Q: The target is bacterial 2,3-diphosphoglycerate-dependent phosphoglycerate mutase: MLLYIIRHGETDWNNIGRLQGSADIPLNENGRQLARITGEALREVPFDLVITSPLQRARETGELVTAPSGKYFGRMIPVLEDDRLREIDWGSWEGLGCRAENFAIPDENFNLFYTDALKYEGSPDGDSVAEVCERTGGFLRELIHKPDYQDKTILISTHGCAMRAMLNPLYADPLDFWQGHVPYNCTVNVVKAENGKARLVSADKIYYDASLCVDNYKAVKPQE

The starting minibinder is: SEEEEFEKRLEAAKKELKEIVKDLRKKLEEIKKGVSKEKIEEFMKATKKAKRRILELSRELGNALTEAVEKAIRKIKKISREVMALAKQQ

Here is the predicted structure of the unmutated complex.
Amino acid sequence: MLLYIIRHGETDWNNIGRLQGSADIPLNENGRQLARITGEALREVPFDLVITSPLQRARETGELVTAPSGKYFGRMIPVLEDDRLREIDWGSWEGLGCRAENFAIPDENFNLFYTDALKYEGSPDGDSVAEVCERTGGFLRELIHKPDYQDKTILISTHGCAMRAMLNPLYADPLDFWQGHVPYNCTVNVVKAENGKARLVSADKIYYDASLCVDNYKAVKPQE
Amino acid sequence: SEEEEFEKRLEAAKKELKEIVKDLRKKLEEIKKGVSKEKIEEFMKATKKAKRRILELSRELGNALTEAVEKAIRKIKKISREVMALAKQQ
Repeated sequence: MLLYIIRHGETDWNNIGRLQGSADIPLNENGRQLARITGEALREVPFDLVITSPLQRARETGELVTAPSGKYFGRMIPVLEDDRLREIDWGSWEGLGCRAENFAIPDENFNLFYTDALKYEGSPDGDSVAEVCERTGGFLRELIHKPDYQDKTILISTHGCAMRAMLNPLYADPLDFWQGHVPYNCTVNVVKAENGKARLVSADKIYYDASLCVDNYKAVKPQE
Repeated sequence: SEEEEFEKRLEAAKKELKEIVKDLRKKLEEIKKGVSKEKIEEFMKATKKAKRRILELSRELGNALTEAVEKAIRKIKKISREVMALAKQQ
């Protein structure tokens, strides 16, 4: 089983530094362009299935990224949704400014999300990072044991925190949750699963010039 | 046997999940009788402790408890939304 795990394309909330979790914000046009470029680069990958977060930014990214493969191989690629692939739920903090210049979050410990994510507990009505790890880990464990999928190539379209949470057990240092940065939009990670075991075989690849993606998550830029 | 011991732990964990949710719902009902800063803070601390315990049980018992854990977390989020709404009315 090969899993291509992608973070959705750019949205306007990515550009303005607002907490984006449960809000169903669409891709902007640059986000669609980055997804199409990524799809062309992956057109010879024989995708059998797409599984996405139900949020439209992730679903549309999954559709755009796999469309060139579908055309190249002359087939329709089915798209399924799974709620466990949703972004971290910010609860009452949804849409609040999260950068130094627009910070509006009513929790002095919020910066733990960027500096020590596994300790971030969130608003009472939102997710902790540990909760995201639980549901994305459950999804991955269930998926890699499905008998019908053992020889499949699957695109998983999800979100920045959800992707890091799902991959966390596969990293050499799981305590470094972010692995140095919040992944750019349309960042691709490849996981190979055999005999009920998964391993990361390609990390944090983008198929476009990084100057096309504005990094709006400045709080998680580590010194090294 | 190990299978019998695992099943006893699984049933005990399912019962503990139900008690955790019940205790948080009881705190919500006390907040409904009169909102106070102390009650809201107690609820927030209890919710954090409850979520940590649920995740501990999930790690210990694995996939066998996954459905019960998901259900408990969904109920806790619903209770928490009600508490946050009451807190904002003050």

A: Every structure and outcome here is a computed prediction, not a laboratory measurement.

Q: What does changing the binder's isoleucine 73 to lysine do? Ile73, on helix 3, only grazes the target's Glu131.

A: Predicted binding is about the same, so the starting design stays as the reference. Lys73 also just grazes Glu131, while the binder's Lys51 loses its salt bridge to that residue.

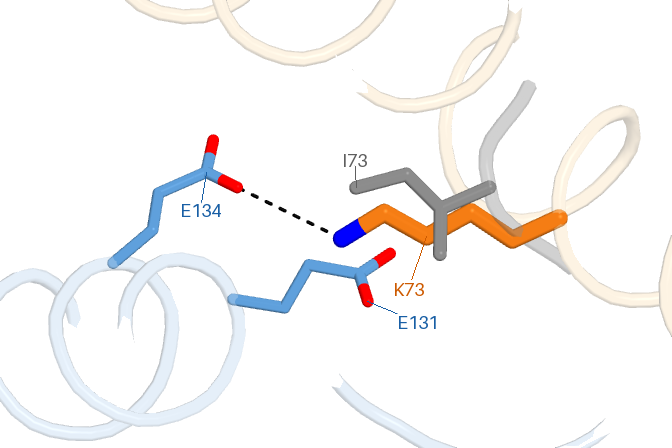
Isoleucine 73 to lysine, with the old side chain gray, the new one orange, and target residues Glu131 and Glu134 blue. Here and below, any dashes link polar atoms that lie close in one sampled model; the text counts only contacts that most of the models share.

Q: What about asparagine 63 to leucine with methionine 84 to isoleucine, both on helix 3? Asn63 brushes the target's Arg141, and Met84 its Ser92, Pro124 and Asp125.

A: This mutant is expected to be a comparable binder, and neither substitution is kept. Leu63 skims the target's Gly138, Ile84 rests against its Pro124 and Asp125, and the binder's Lys77 settles against target Asp125 and Gly126. The added packing brings no evident benefit.

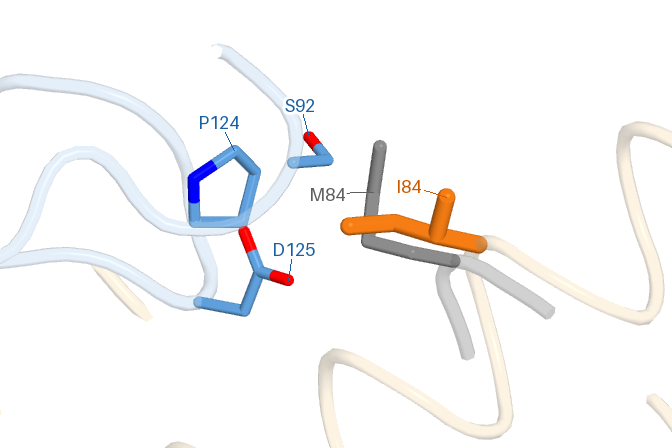
Methionine 84 to isoleucine, with the target's Ser92, Pro124 and Asp125.

Q: And arginine 52 to aspartate with lysine 77 to phenylalanine? Arg52, on helix 2, forms a salt bridge with the target's Glu121, and Lys77, on helix 3, with its Asp127.

A: A much weaker binder is expected, so the reference stands. The mutant cannot be placed reliably on the target. Removing positive charges that face acidic residues, and adding a negative one, probably spoils the charge match.

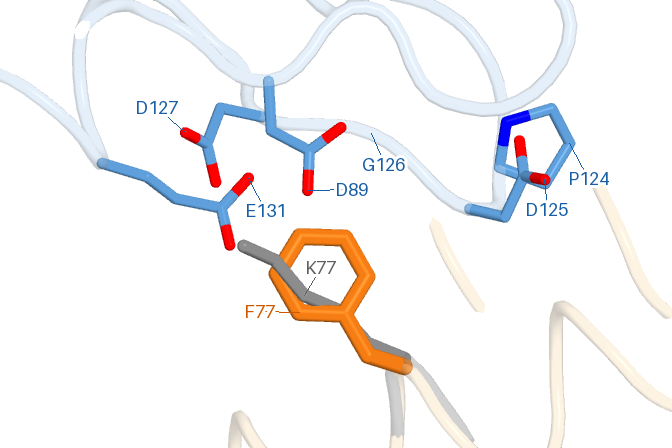
Lysine 77 to phenylalanine, laid onto the reference pose, with target residues including Asp89, Asp125 and Asp127.

Q: How about lysine 77 to leucine with arginine 81 to lysine? Lys77 pairs with the target's Asp127, and Arg81, a turn further along, lies against its Asp125.

A: This one is expected to be a weaker binder and is set aside. Its placement is uncertain. Leucine cannot form a salt bridge, which may matter, but either substitution could be responsible.

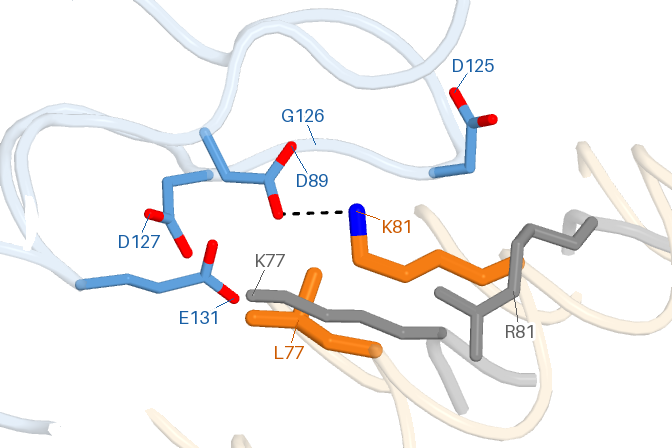
Lysine 77 to leucine and arginine 81 to lysine, with target residues including Asp125 and Asp127.

Q: What happens with threonine 66 to tyrosine plus isoleucine 73 to lysine? Thr66, on helix 3, has no consistent partner, and Ile73 has its faint contact with the target's Glu131.

A: The mutant is expected to be a much stronger binder and becomes the reference. The binder shifts, with Tyr66 lying against the target's Arg84 and hydrogen bonding to its Arg86. Lys73 forms salt bridges with target Asp127 and Glu131, despite sitting near the positive Arg86.

Elsewhere, the binder's Lys51 gains a hydrogen bond to the target's Ser123 backbone, and binder Asn63 bonds to the target's Arg84 and Gly138 backbone. Binder residues Ser58, Lys77 and Ser80 lose their polar links to target Glu134, Asp127 and Pro124, respectively. Since Lys73 alone changes little, the long reach of tyrosine probably makes the difference, alone or in cooperation with that lysine.

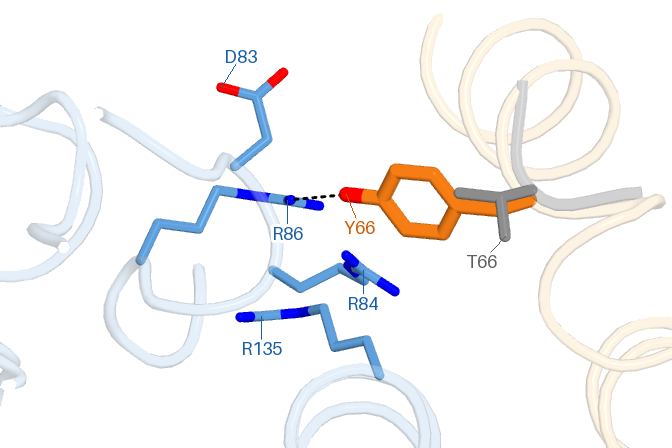
Threonine 66 to tyrosine, with the old binder laid onto the new pose, beside the target's Asp83, Arg84, Arg86 and Arg135.

Q: What about arginine 59 to methionine with glutamate 70 to arginine? Arg59, on helix 2, brushes the target's Ala130 and Glu134, while Glu70, on helix 3, forms a salt bridge with its Arg86.

A: The pair is expected to make a much weaker binder and is dropped. Met59 grazes target Glu134, Arg70 finds no lasting partner, and the binder's Tyr66 and Asn63 lose their hydrogen bonds to target Arg86 and Gly138. Reversing the charge opposite Arg86 is a plausible cause, though it is not isolated.

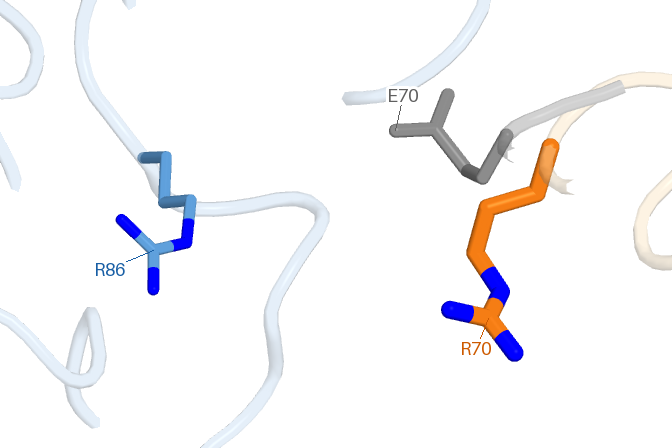
Glutamate 70 to arginine, with the target's Arg86.

Q: And lysine 48 to phenylalanine with glutamate 70 to tyrosine? Lys48, on helix 2, forms a salt bridge with the target's Glu121, as Glu70 does with its Arg86.

A: A weaker binder is expected, leaving the reference in place. Phe48 lies along the target from Glu121 to Pro124, but Tyr70 only skims target Asp83, and the binder's Tyr66 loses its bond to Arg86. Aromatic packing apparently fails to replace the lost charge pairs.

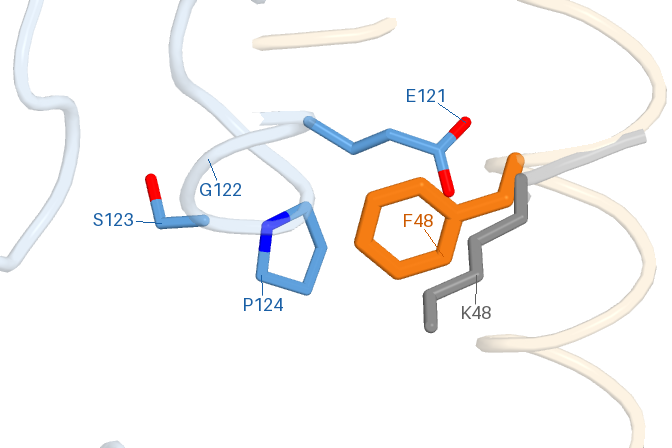
Lysine 48 to phenylalanine, with the target's Glu121, Gly122, Ser123 and Pro124.

Q: What does threonine 47 to leucine do? Thr47, on helix 2, rests against the target's Pro124.

A: It is expected to give a stronger binder, and Leu47 joins the reference. The partner is still Pro124. A larger, wholly nonpolar side chain probably covers the proline ring better.

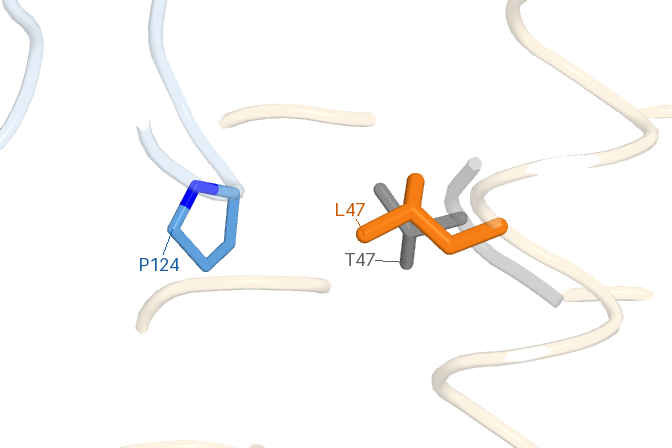
Threonine 47 to leucine, with the target's Pro124.

Q: How about lysine 51 to phenylalanine with lysine 77 to glutamate? Lys51, on helix 2, hydrogen bonds to the target's backbone at Ser123 and Gly126. Lys77 now forms a salt bridge with target Asp89 and leans on Asp125.

A: This mutant is expected to be a much weaker binder and is not kept. No dependable arrangement emerges for it. Phenylalanine's ring cannot donate those hydrogen bonds, and glutamate would face acidic residues, so both may contribute.

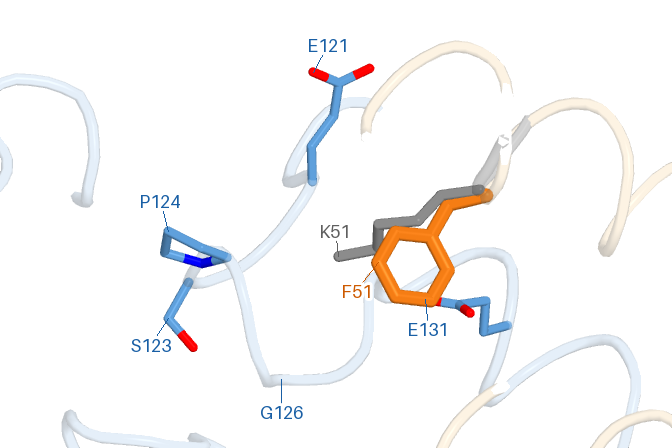
Lysine 51 to phenylalanine, laid onto the reference pose, with target residues including Ser123, Pro124 and Gly126.

Q: And lysine 8 to glutamate with serine 80 to valine? Lys8, on helix 1, makes no regular contact with the target, and Ser80, on helix 3, lightly touches the target's Pro124 and Asp125.

A: A stronger binder is expected, and both substitutions enter the reference. Val80 nestles against Pro124 and Asp125, although the binder's Met84 loses its packing with Asp125. Glu8 has no lasting partner, so the fit of the small nonpolar valine is the likelier explanation, but the two effects are not separated.

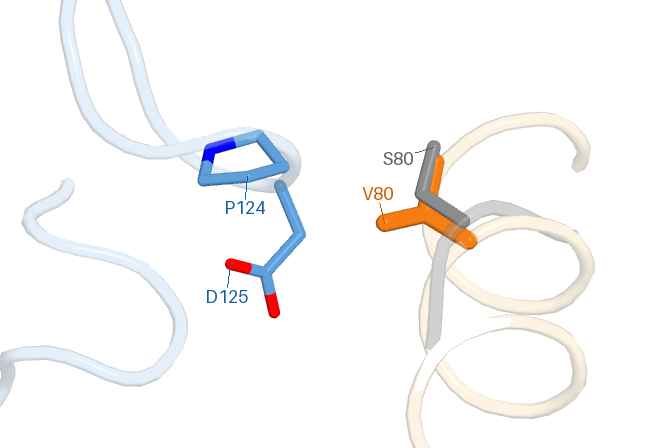
Serine 80 to valine, with the target's Pro124 and Asp125.

Q: What about valine 80 to arginine, at that same contact with the target's Pro124 and Asp125?

A: The result is expected to be a much weaker binder, so Val80 stays. The new contacts are too uncertain to describe. Despite the nearby aspartate, arginine may be too long and polar for this spot.

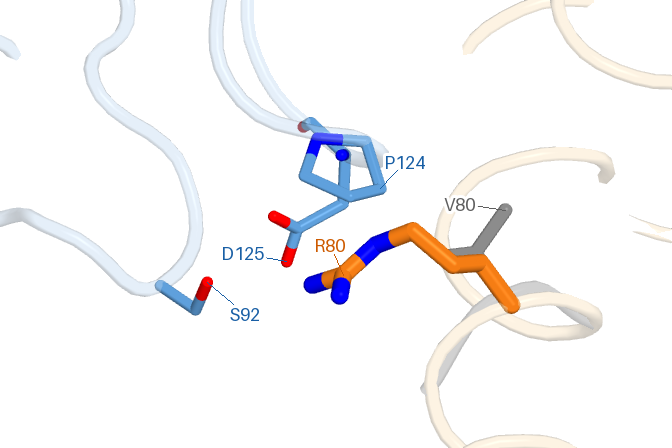
Valine 80 to arginine, laid onto the reference pose, with the target's Ser92, Pro124 and Asp125.

Q: What happens with lysine 51 to valine plus tyrosine 66 to glutamine? Lys51 now bonds to the target's backbone at Ser123, Pro124 and Gly126. Tyr66 lies against target Arg84 and Arg135 and bonds to Arg86.

A: Together they are expected to make a much weaker binder, and the reference holds. The mutant has no clear position on the target. Losing either the lysine's amino group or the tyrosine's ring could explain that.

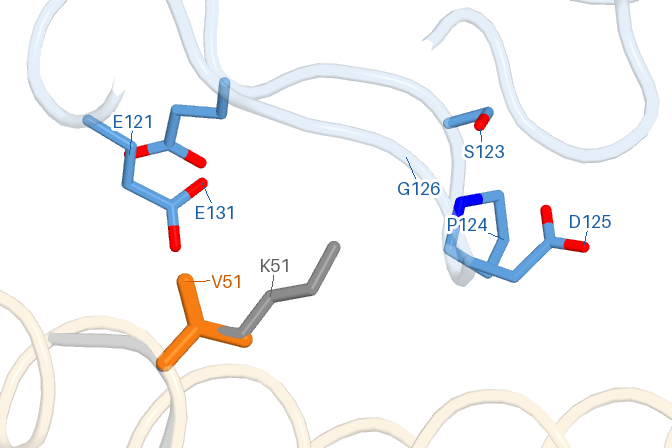
Lysine 51 to valine, laid onto the reference pose, with target residues including Ser123, Pro124 and Gly126.

Q: And lysine 51 to leucine alone, starting from those same backbone bonds?

A: This too is expected to be a much weaker binder and is discarded. Its placement is unresolved. Leucine offers similar bulk but no charge or side-chain hydrogen bonds, suggesting that the target loop needs lysine's tip.

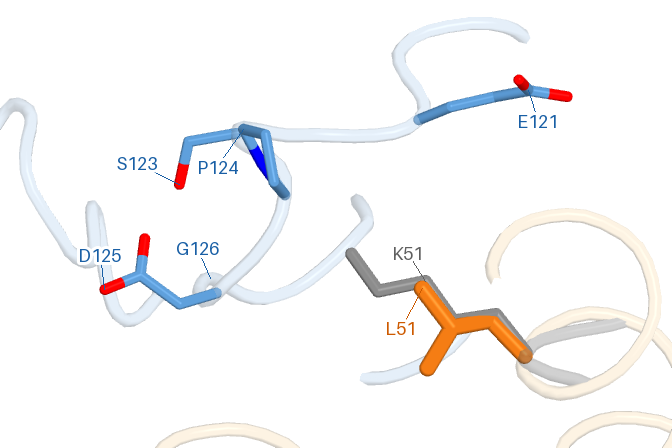
Lysine 51 to leucine, laid onto the reference pose, with target residues including Ser123, Pro124 and Gly126.

Q: How about leucine 55 to glutamine with arginine 81 to lysine? Leu55, on helix 2, sits against the target's Ala130 and Glu131, and Arg81 now forms a salt bridge with its Asp125.

A: A much weaker binder is expected, so neither is carried forward. Gln55 only brushes target Ser128 and Ala130, and Lys81 scarcely reaches Asp125. The lost nonpolar packing, the lost salt bridge, or both could account for it.

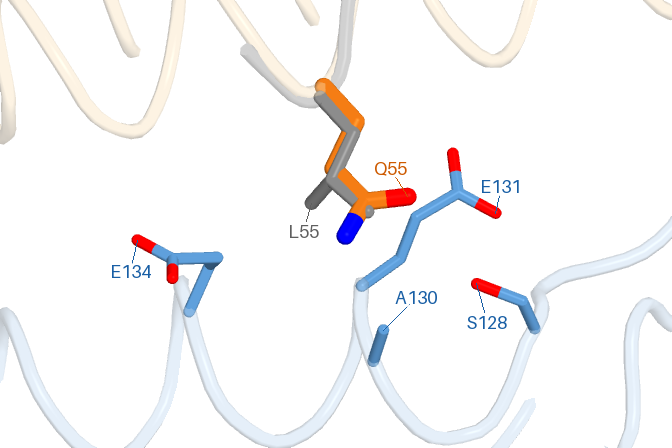
Leucine 55 to glutamine, with the target's Ser128, Ala130, Glu131 and Glu134.

Q: What does lysine 51 to histidine do, given the lysine's bonds to the target's Ser123, Pro124 and Gly126?

A: The mutant is expected to be a weaker binder, and Lys51 stays. His51 keeps only the backbone bond to Pro124, and the binder's Lys73 is no longer close to target Arg86. Shorter and mostly neutral, histidine seems to do just part of lysine's job.

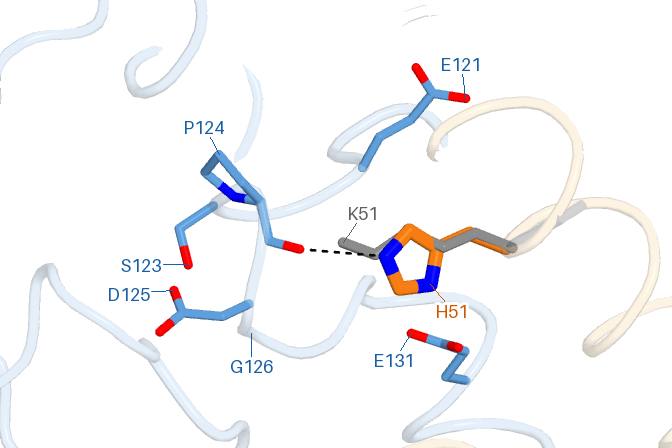
Lysine 51 to histidine, with target residues including Ser123, Pro124 and Gly126.

Q: Which design comes out best overall?

A: It is the one combining lysine 8 to glutamate, threonine 47 to leucine, threonine 66 to tyrosine, isoleucine 73 to lysine and serine 80 to valine. It is expected to be a much stronger binder than the start, and its interface is predicted with confidence.

Its sequence is: SEEEEFEERLEAAKKELKEIVKDLRKKLEEIKKGVSKEKIEEFMKALKKAKRRILELSRELGNALYEAVEKAKRKIKKIVREVMALAKQQ

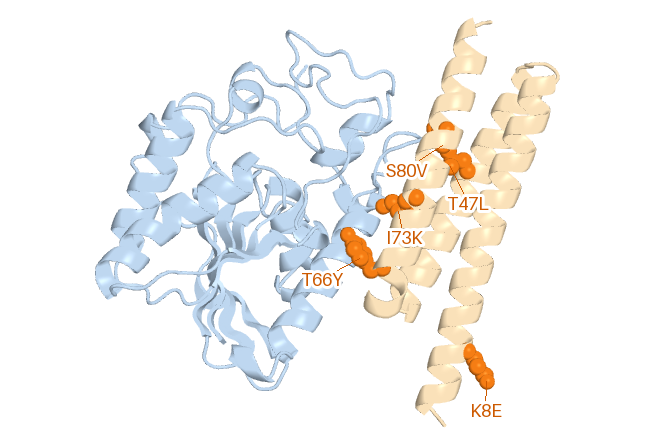
The whole final complex, with the target pale blue, the binder pale orange, and side chains that differ from the start as orange spheres.

Q: What does this target want from a binder?

A: The predictions favor a grip by helices 2 and 3 on the target loop around Pro124. The binder's Lys51 hydrogen bonds to that loop's backbone, and every mutant replacing it is expected to be weaker. Modest nonpolar side chains suit binder positions 47 and 80, against the proline, and 55, against target Ala130.

They also favor matched charges. The binder's Lys48 and Arg52 meet target Glu121, its Lys73 meets Asp127 and Glu131, its Lys77 meets Asp89, and its Arg81 meets Asp125. At the target's basic patch around Arg84 and Arg86, the favored binder offers an acidic Glu70, an aromatic Tyr66 and a hydrogen-bonding Asn63. Many of these positions change only in pairs, so their individual weight is uncertain.

The predictions argue against replacing Lys51, putting arginine at binder position 80, and reversing paired charges or trading them for hydrophobic bulk.